# Replacements in a minibinder against ATP synthase subunit delta

The target was ATP synthase subunit delta from unclassified Candidatus Omnitrophota.

Target sequence: MKDLLAADRYAQALFEIARLTHQDEAFEAELESFSAALEETPALETFFKNPRLSLEEKKKYLVKVYPKRNHEIFETLVNFFMILFKKNRFYLIHEITRHFCRIADEANGRSTAEIRTAVALDLPSEAAIVSRLERMAGTKITVKKEIDSTLIGGVVIKLKNKILDGSVRNRLHLLTQALTQIRSI

Starting binder sequence: MAEALLRFFKRRRRQLQAQAFQAFDRFDSGRITTSQLFDILERLDRQLDVVEVQIEIYEAILRSQ

Predicted structure:
Amino acid sequence: MKDLLAADRYAQALFEIARLTHQDEAFEAELESFSAALEETPALETFFKNPRLSLEEKKKYLVKVYPKRNHEIFETLVNFFMILFKKNRFYLIHEITRHFCRIADEANGRSTAEIRTAVALDLPSEAAIVSRLERMAGTKITVKKEIDSTLIGGVVIKLKNKILDGSVRNRLHLLTQALTQIRSI
Amino acid sequence: MAEALLRFFKRRRRQLQAQAFQAFDRFDSGRITTSQLFDILERLDRQLDVVEVQIEIYEAILRSQ
Repeated sequence: MKDLLAADRYAQALFEIARLTHQDEAFEAELESFSAALEETPALETFFKNPRLSLEEKKKYLVKVYPKRNHEIFETLVNFFMILFKKNRFYLIHEITRHFCRIADEANGRSTAEIRTAVALDLPSEAAIVSRLERMAGTKITVKKEIDSTLIGGVVIKLKNKILDGSVRNRLHLLTQALTQIRSI
Repeated sequence: MAEALLRFFKRRRRQLQAQAFQAFDRFDSGRITTSQLFDILERLDRQLDVVEVQIEIYEAILRSQ
């Protein structure tokens, strides 16, 4: 819990900068791209996490590998990452990105839904779920899909926007129950 | 615009610090309870942590120029 609280504070700091500079979507895109690159290249993430490597070495490599799509955002993010290196908190990078996206969704009237299924959903079923969630929530939904083979069937939907009123939460429970009947076809 | 953002965040930090002093003053005079003081200080602690990160970012940017 302390690590999640720290990640939230870092994400909030970046998000406020993004709002003041009117670059919310661009910051989000850059963070997501960097986080995805680290997931695809575990050796790179291990390199940045290594406390035995100097800050100068990490900065040189960061500048070489960071996608340079927006120069104004690049300078801010590089210095933010350097703070994480100095404090030995780069291991929070994925949680920071997740929190940033959540905060951005809330600020822009979007909601995030985690959809866990025992088996992969086909595209029409996924689209139907998303469409129903958007109508129930009254906002656009960002979907994070996971396959969880430990589920005894059906679908688990977790909506992360805590500002939703109770009637939306009740409709989500009803939607989850209805989706357990998808396999009847 | 790094200089303008740093001044903005430093001003915000001063405002948050002033609110903390006001909360302690109200507690010392009996105007708020211990529980109310704790709630205020928890909120301010979170906000101060956030602004300190922002200040660190822009101080680092300006040093590299």

Every structure and effect reported here was a computed prediction, not a measurement.

## 1. Positions 49 and 53

Binder replacements D to E at position 49 and V to G at position 53 seemed to diminish predicted affinity sharply. In the starting design, the first incumbent, D49 on helix 2 formed a salt bridge with target R9, while V53 rested against target Y10, A13 and F80. The mutant could not be placed reliably on the target. Glycine removes side-chain packing and destabilizes helices, a plausible cause, although the longer acid may have contributed. The incumbent was kept.

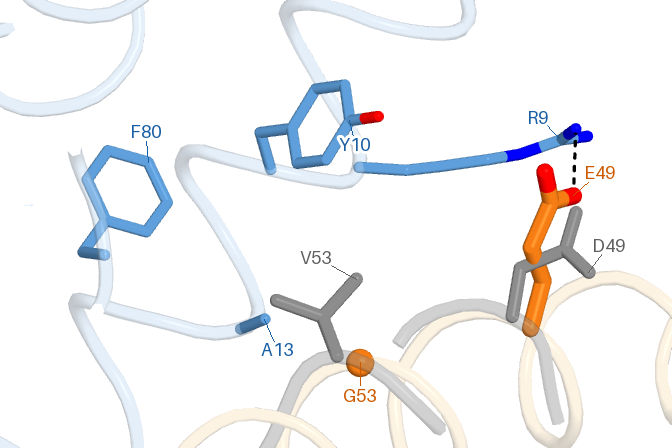
V to G at position 53 and D to E at position 49 (old side chains gray, new orange), with target R9, Y10, A13 and F80 (blue). The close-ups each come from a single predicted structure, whose polar contacts are dashed; a bond that most other predictions lack is treated as absent in the text.

## 2. Positions 53 and 60

Per the model, V to A at position 53 with A to V at position 60 probably lowered affinity greatly, and the pair was dropped. No dependable complex emerged. Alanine suits a helix but may have been too small to cover target Y10, A13 and F80. Valine could also have crowded target N79, which binder A60 had touched.

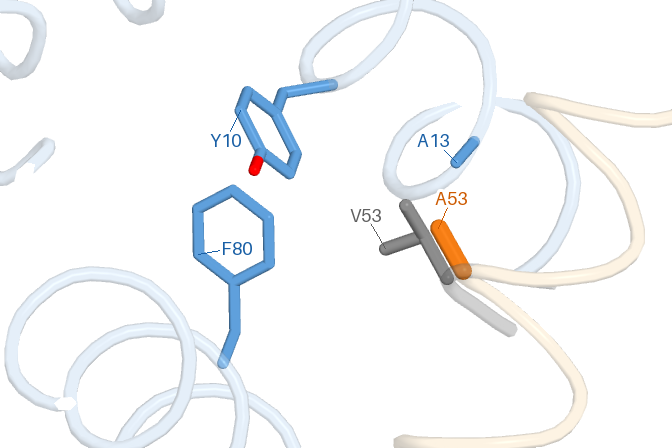
V to A at position 53, with target Y10, A13 and F80.

## 3. Positions 54 and 56

Q to S at position 54 with E to Q at position 56 was flagged as a predicted affinity loss. Binder Q54 had packed against target A13 and I17 and hydrogen-bonded to E16 and the A13 backbone, whereas the shorter serine only grazed A13 and I17. Binder Q56 stayed against target I83 but exchanged the K87 salt bridge for a hydrogen bond to the I185 backbone. New contacts from binder F9 to target E16 and binder Q17 to target Q181 apparently did not compensate, and the incumbent remained.

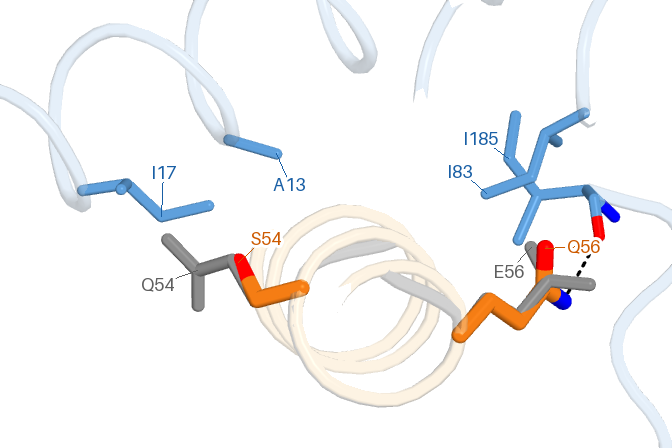
Q to S at position 54 and E to Q at position 56, with target A13, I17, I83 and I185 and the old binder superposed on the new pose.

## 4. Positions 49 and 50

Carrying D to Q at position 49 and V to N at position 50, the mutant was predicted to bind far more weakly than the incumbent. Binder Q49 offered target R9 a hydrogen bond in place of a salt bridge, and binder D45 lost its own bridge to that arginine. Binder N50 kept valine's contacts with target R9 and A13, but not Q12. Lost charge pairing and a polar amide at a packing site were both plausible costs, and neither replacement was retained.

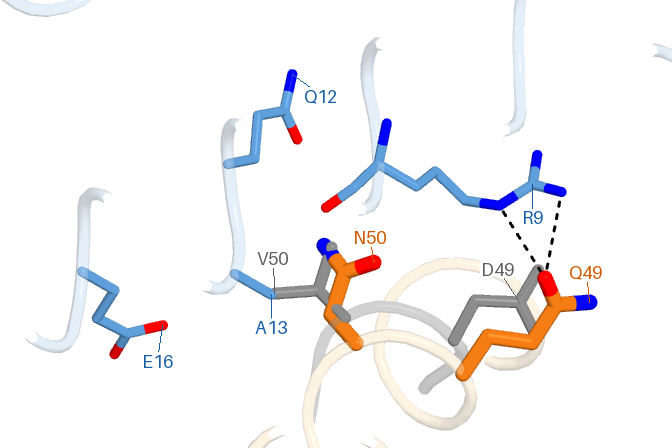
V to N at position 50 and D to Q at position 49, with target R9, Q12, A13 and E16.

## 5. Positions 49 and 54

This mutant combined D to E at position 49 with Q to S at position 54; predicted binding was greatly diminished, and the incumbent stood. No trustworthy binding mode was found. Serine presumably gave up glutamine's hydrogen bonds again. The loss exceeded that of mutant 3, hinting that glutamate was a poor substitute for aspartate despite its charge, though the comparison did not isolate it.

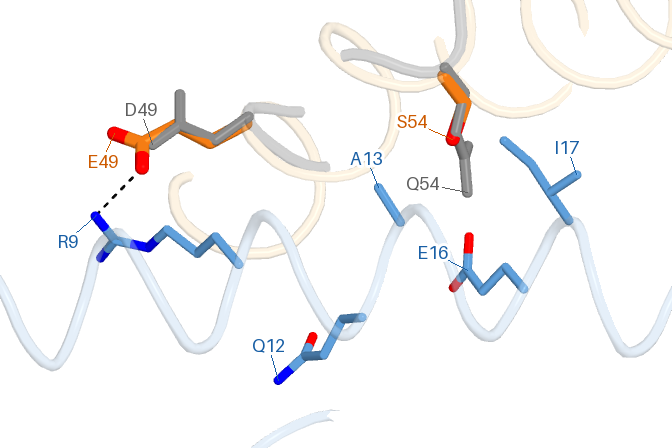
Q to S at position 54 and D to E at position 49, with target R9, Q12, A13, E16 and I17.

## 6. Positions 8 and 9

F to W at position 8 with F to L at position 9 was a large loss for predicted binding and was discarded. On binder helix 1, both phenylalanines had lain against target L20, with F9 also reaching I17. The mutant's placement was uncertain. Since both new residues were hydrophobic, size and shape probably mattered here, either for the interface or for the binder's fold.

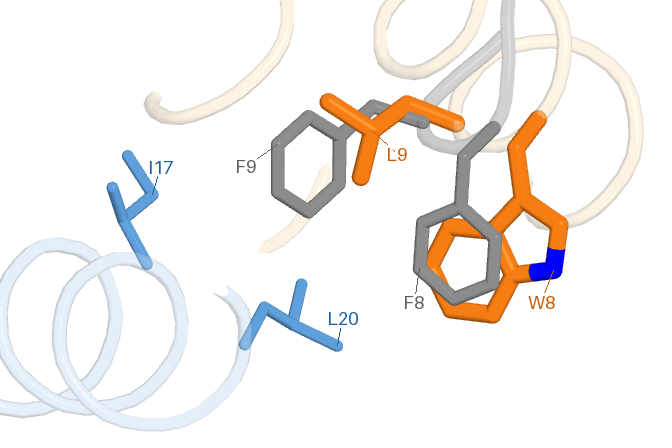
F to L at position 9 and F to W at position 8, with target I17 and L20.

## 7. Positions 8 and 50

F to L at position 8 with V to A at position 50 seemed to diminish modelled affinity. Binder L8 still met target L20, but A50 reached only target A13, losing R9 and Q12. Binder E56 also moved its salt bridge from target K87 to K86. Reduced packing at position 50 offered the simplest explanation, without excluding a cost at position 8. The incumbent was unchanged.

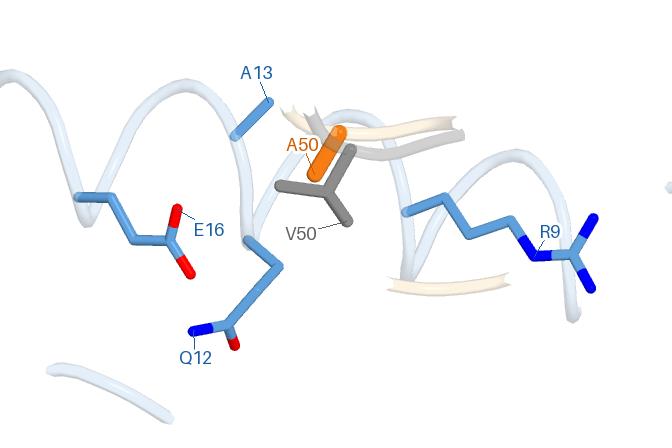
V to A at position 50, with target R9, Q12, A13 and E16.

## 8. Positions 50 and 53

Per the model, V to I at position 50 with V to I at position 53 probably boosted affinity, and this mutant became the incumbent. Binder I50 kept valine's partners, target R9, Q12 and A13. Binder I53 retained target Y10 and A13 and gained R9 in place of F80, while binder D49 newly touched target M1. An extra carbon on a branched, nonpolar side chain may have filled the space along the target helix more closely, but neither replacement was tested alone.

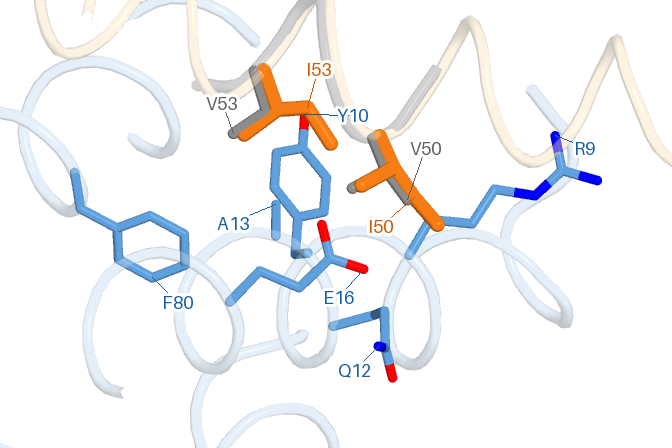
V to I at positions 53 and 50, with target R9, Y10, Q12, A13, E16 and F80.

## 9. Positions 46 and 50

R to F at position 46 with I to V at position 50 was flagged as a predicted affinity gain. In the incumbent, R46 had formed a salt bridge with target D8 but sat near the positive charge of target R9. Binder F46 instead lay against target R9 and Q12, plausibly relieving repulsion and giving the arginine a flat surface to rest on. Restoring valine at position 50 changed none of its partners. Both replacements were carried forward alongside I53.

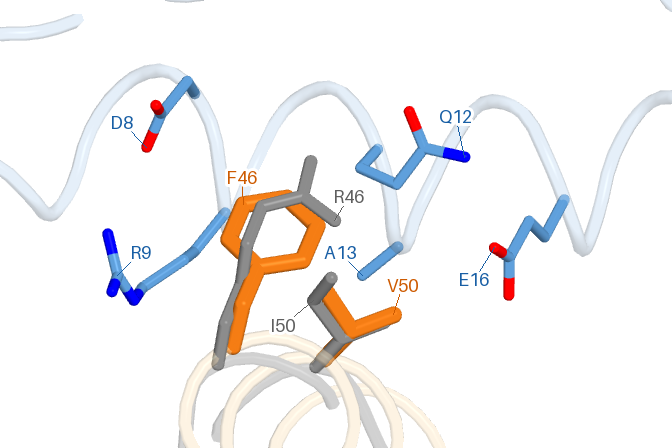
I to V at position 50 and R to F at position 46, with target D8, R9, Q12, A13 and E16.

## 10. Positions 53 and 60

Carrying I to S at position 53 and A to R at position 60, the mutant was expected to be a much weaker binder than the incumbent and was set aside. It had no reliable docked arrangement. Binder I53 had contacted target M1, R9, Y10 and A13, which a small polar serine was unlikely to cover. A bulky arginine beside target N79 may have added to the loss.

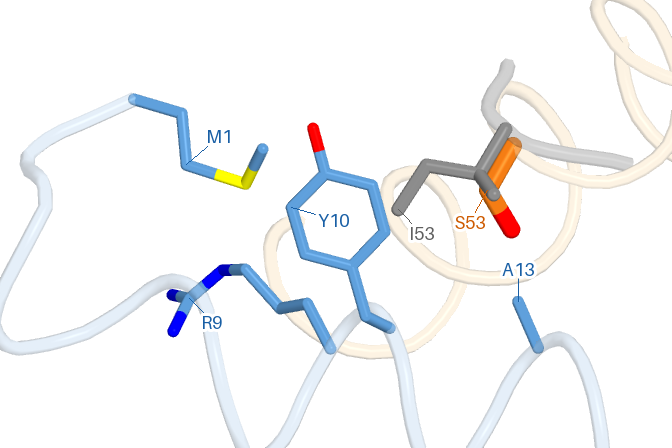
I to S at position 53, with target M1, R9, Y10 and A13 and the mutant superposed on the earlier pose.

## 11. Positions 8 and 45

This mutant paired F to Q at position 8 with D to Y at position 45; computed binding was diminished. Binder Q8 only brushed target L20, suggesting a cost in hydrophobic packing. Binder D45 had been in marginal contact with target R9, and tyrosine removed that nearby negative charge without finding a stable partner. The incumbent was retained.

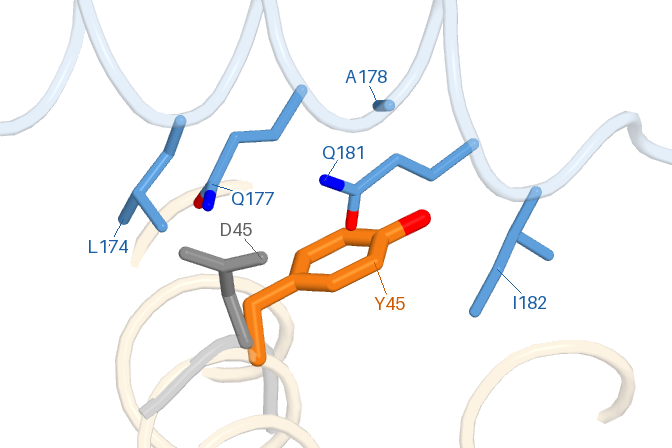
D to Y at position 45, with target L174, Q177, A178, Q181 and I182 and the old binder superposed on the new pose.

## 12. Positions 49 and 56

D to N at position 49 with E to N at position 56 was a large loss for predicted binding and was not adopted. The amides still touched target R9 and I83, respectively, but the salt bridges to target R9 and K87 disappeared, as did the contact from position 49 to target M1. Because much of the packing survived, the result pointed to the importance of one or both negative charges.

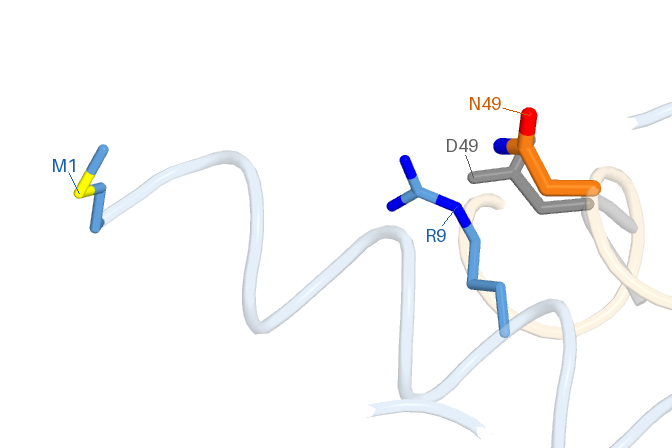
D to N at position 49, with target M1 and R9.

## 13. Positions 46 and 50

F to D at position 46 with V to A at position 50 seemed to diminish predicted affinity severely, leaving the incumbent in place. No credible complex was obtained. Binder F46 and V50 had together covered target R9, Q12 and A13, and shrinking both probably removed too much nonpolar surface. Aspartate might have attracted target R9, but it also risked repulsion from target D8.

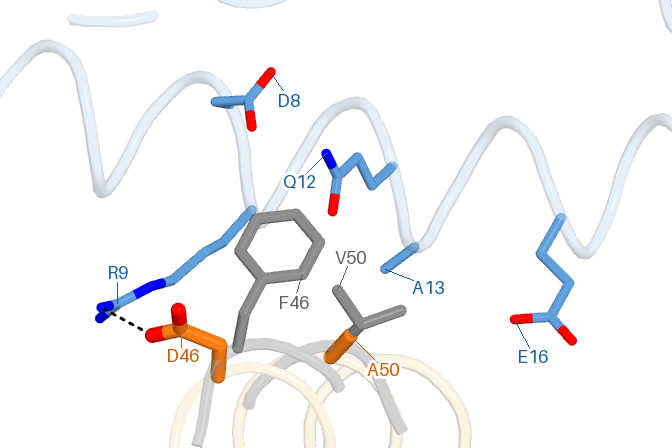
V to A at position 50 and F to D at position 46, with target D8, R9, Q12, A13 and E16.

## 14. Positions 10 and 49

Per the model, K to Q at position 10 with D to S at position 49 probably lowered affinity, and neither was kept. Binder position 10 had no persistent target contact before or after. Binder S49 still touched target R9 but lost the salt bridge and the contact with target M1. The bridge from binder E56 to target K87 also vanished, again suggesting a cost from lost charge pairing.

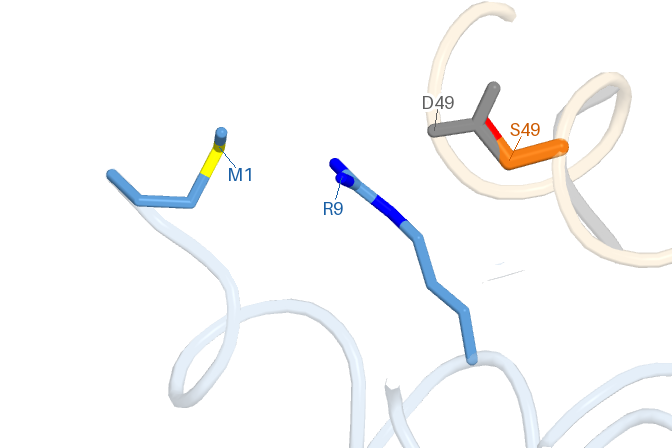
D to S at position 49, with target M1 and R9.

## 15. Positions 1 and 60

M to V at position 1 with A to S at position 60 was flagged as making little difference to predicted affinity. Binder M1 had lacked a steady partner, and valine merely skimmed target E72. Binder S60 preserved alanine's contact with target N79 and added a hydrogen bond, whose benefit may have been offset by the cost of displacing water. The incumbent stayed.

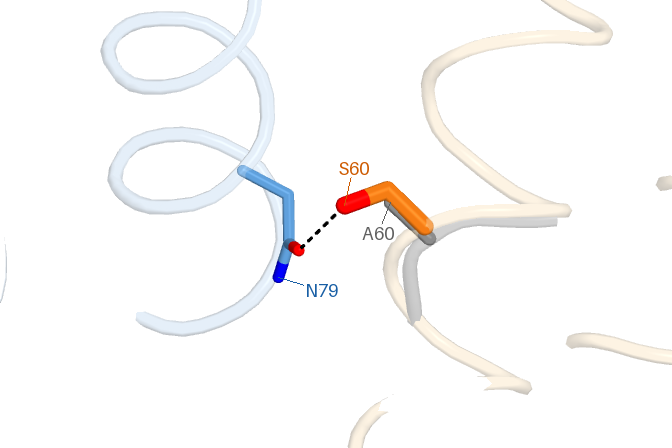
A to S at position 60, with target N79.

## 16. Positions 57 and 65

Carrying I to L at position 57 and Q to R at position 65, the mutant was predicted to bind more strongly than the incumbent and succeeded it. Binder L57 kept isoleucine's contacts with target F80 and I83 and added N79, which binder A60 ceased to touch. The terminal R65 formed a salt bridge with target E75, which glutamine had scarcely reached. Either the altered branching or the new charge pair could have produced the gain.

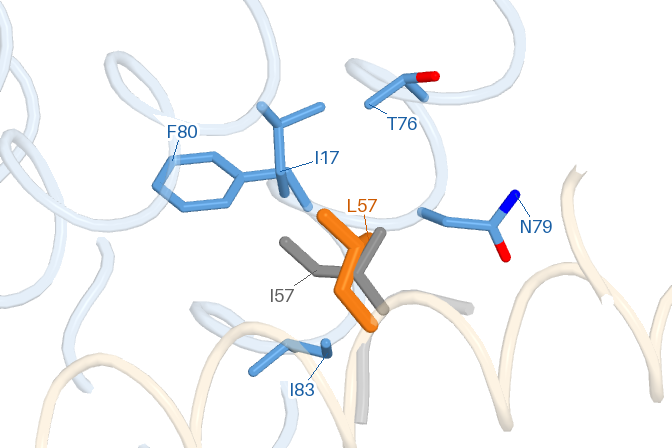
I to L at position 57, with target I17, T76, N79, F80 and I83.

## 17. Positions 5 and 54

This mutant bore L to Y at position 5 and Q to R at position 54; predicted binding was greatly diminished, and both replacements were rejected. Its position on the target was unresolved. Binder L5 had only lightly touched target L20 and T21, whereas Q54 had hydrogen-bonded to target E16 and the A13 backbone. Arginine could in principle pair with E16 but may not have fitted this site, and a cost from tyrosine could not be excluded.

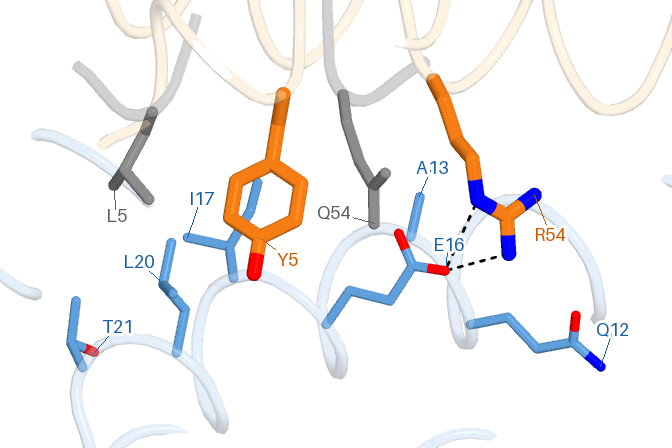
Q to R at position 54 and L to Y at position 5, with target Q12, A13, E16, I17, L20 and T21.

## Final design and target preferences

The best design was mutant 16, whose predicted binding was far better than that of the start and whose interface was modelled with confidence. It carried R to F at position 46, V to I at position 53, I to L at position 57 and Q to R at position 65.

Final binder sequence: MAEALLRFFKRRRRQLQAQAFQAFDRFDSGRITTSQLFDILERLDFQLDVVEIQIELYEAILRSR

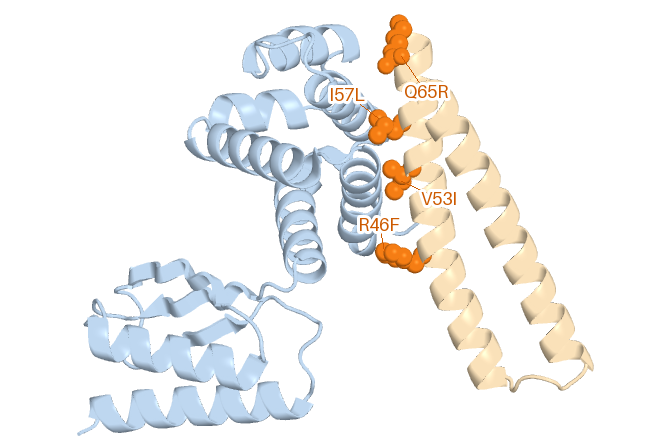
The final complex, with the target pale blue, the binder pale orange and side chains that differ from the start as orange spheres.

The predictions favored a well-filled nonpolar face on binder helix 2: phenylalanine at 46 against target R9 and Q12, valine or isoleucine at 50 and isoleucine at 53 around target A13, and leucine at 57 against target N79, F80 and I83. On helix 1, they favored keeping F8 and F9 over the patch formed by target I17 and L20.

Around this core, the preferred polar residues were aspartate at 49 for target R9, glutamine at 54 for target E16 and the A13 backbone, glutamate at 56 for target K87 and arginine at 65 for target E75. Binder D45 also bridged to target R9 in the final model, and position 60 accepted alanine or serine. Binder R12, Y58 and I61 made contacts but were never varied.

The predictions disfavored small or polar residues at 50 and 53, aspartate at 46, larger residues at 60, neutralizing E56, and every tested departure from F8, F9, D49 or Q54. Because replacements always came in pairs, each single-position preference remained an inference.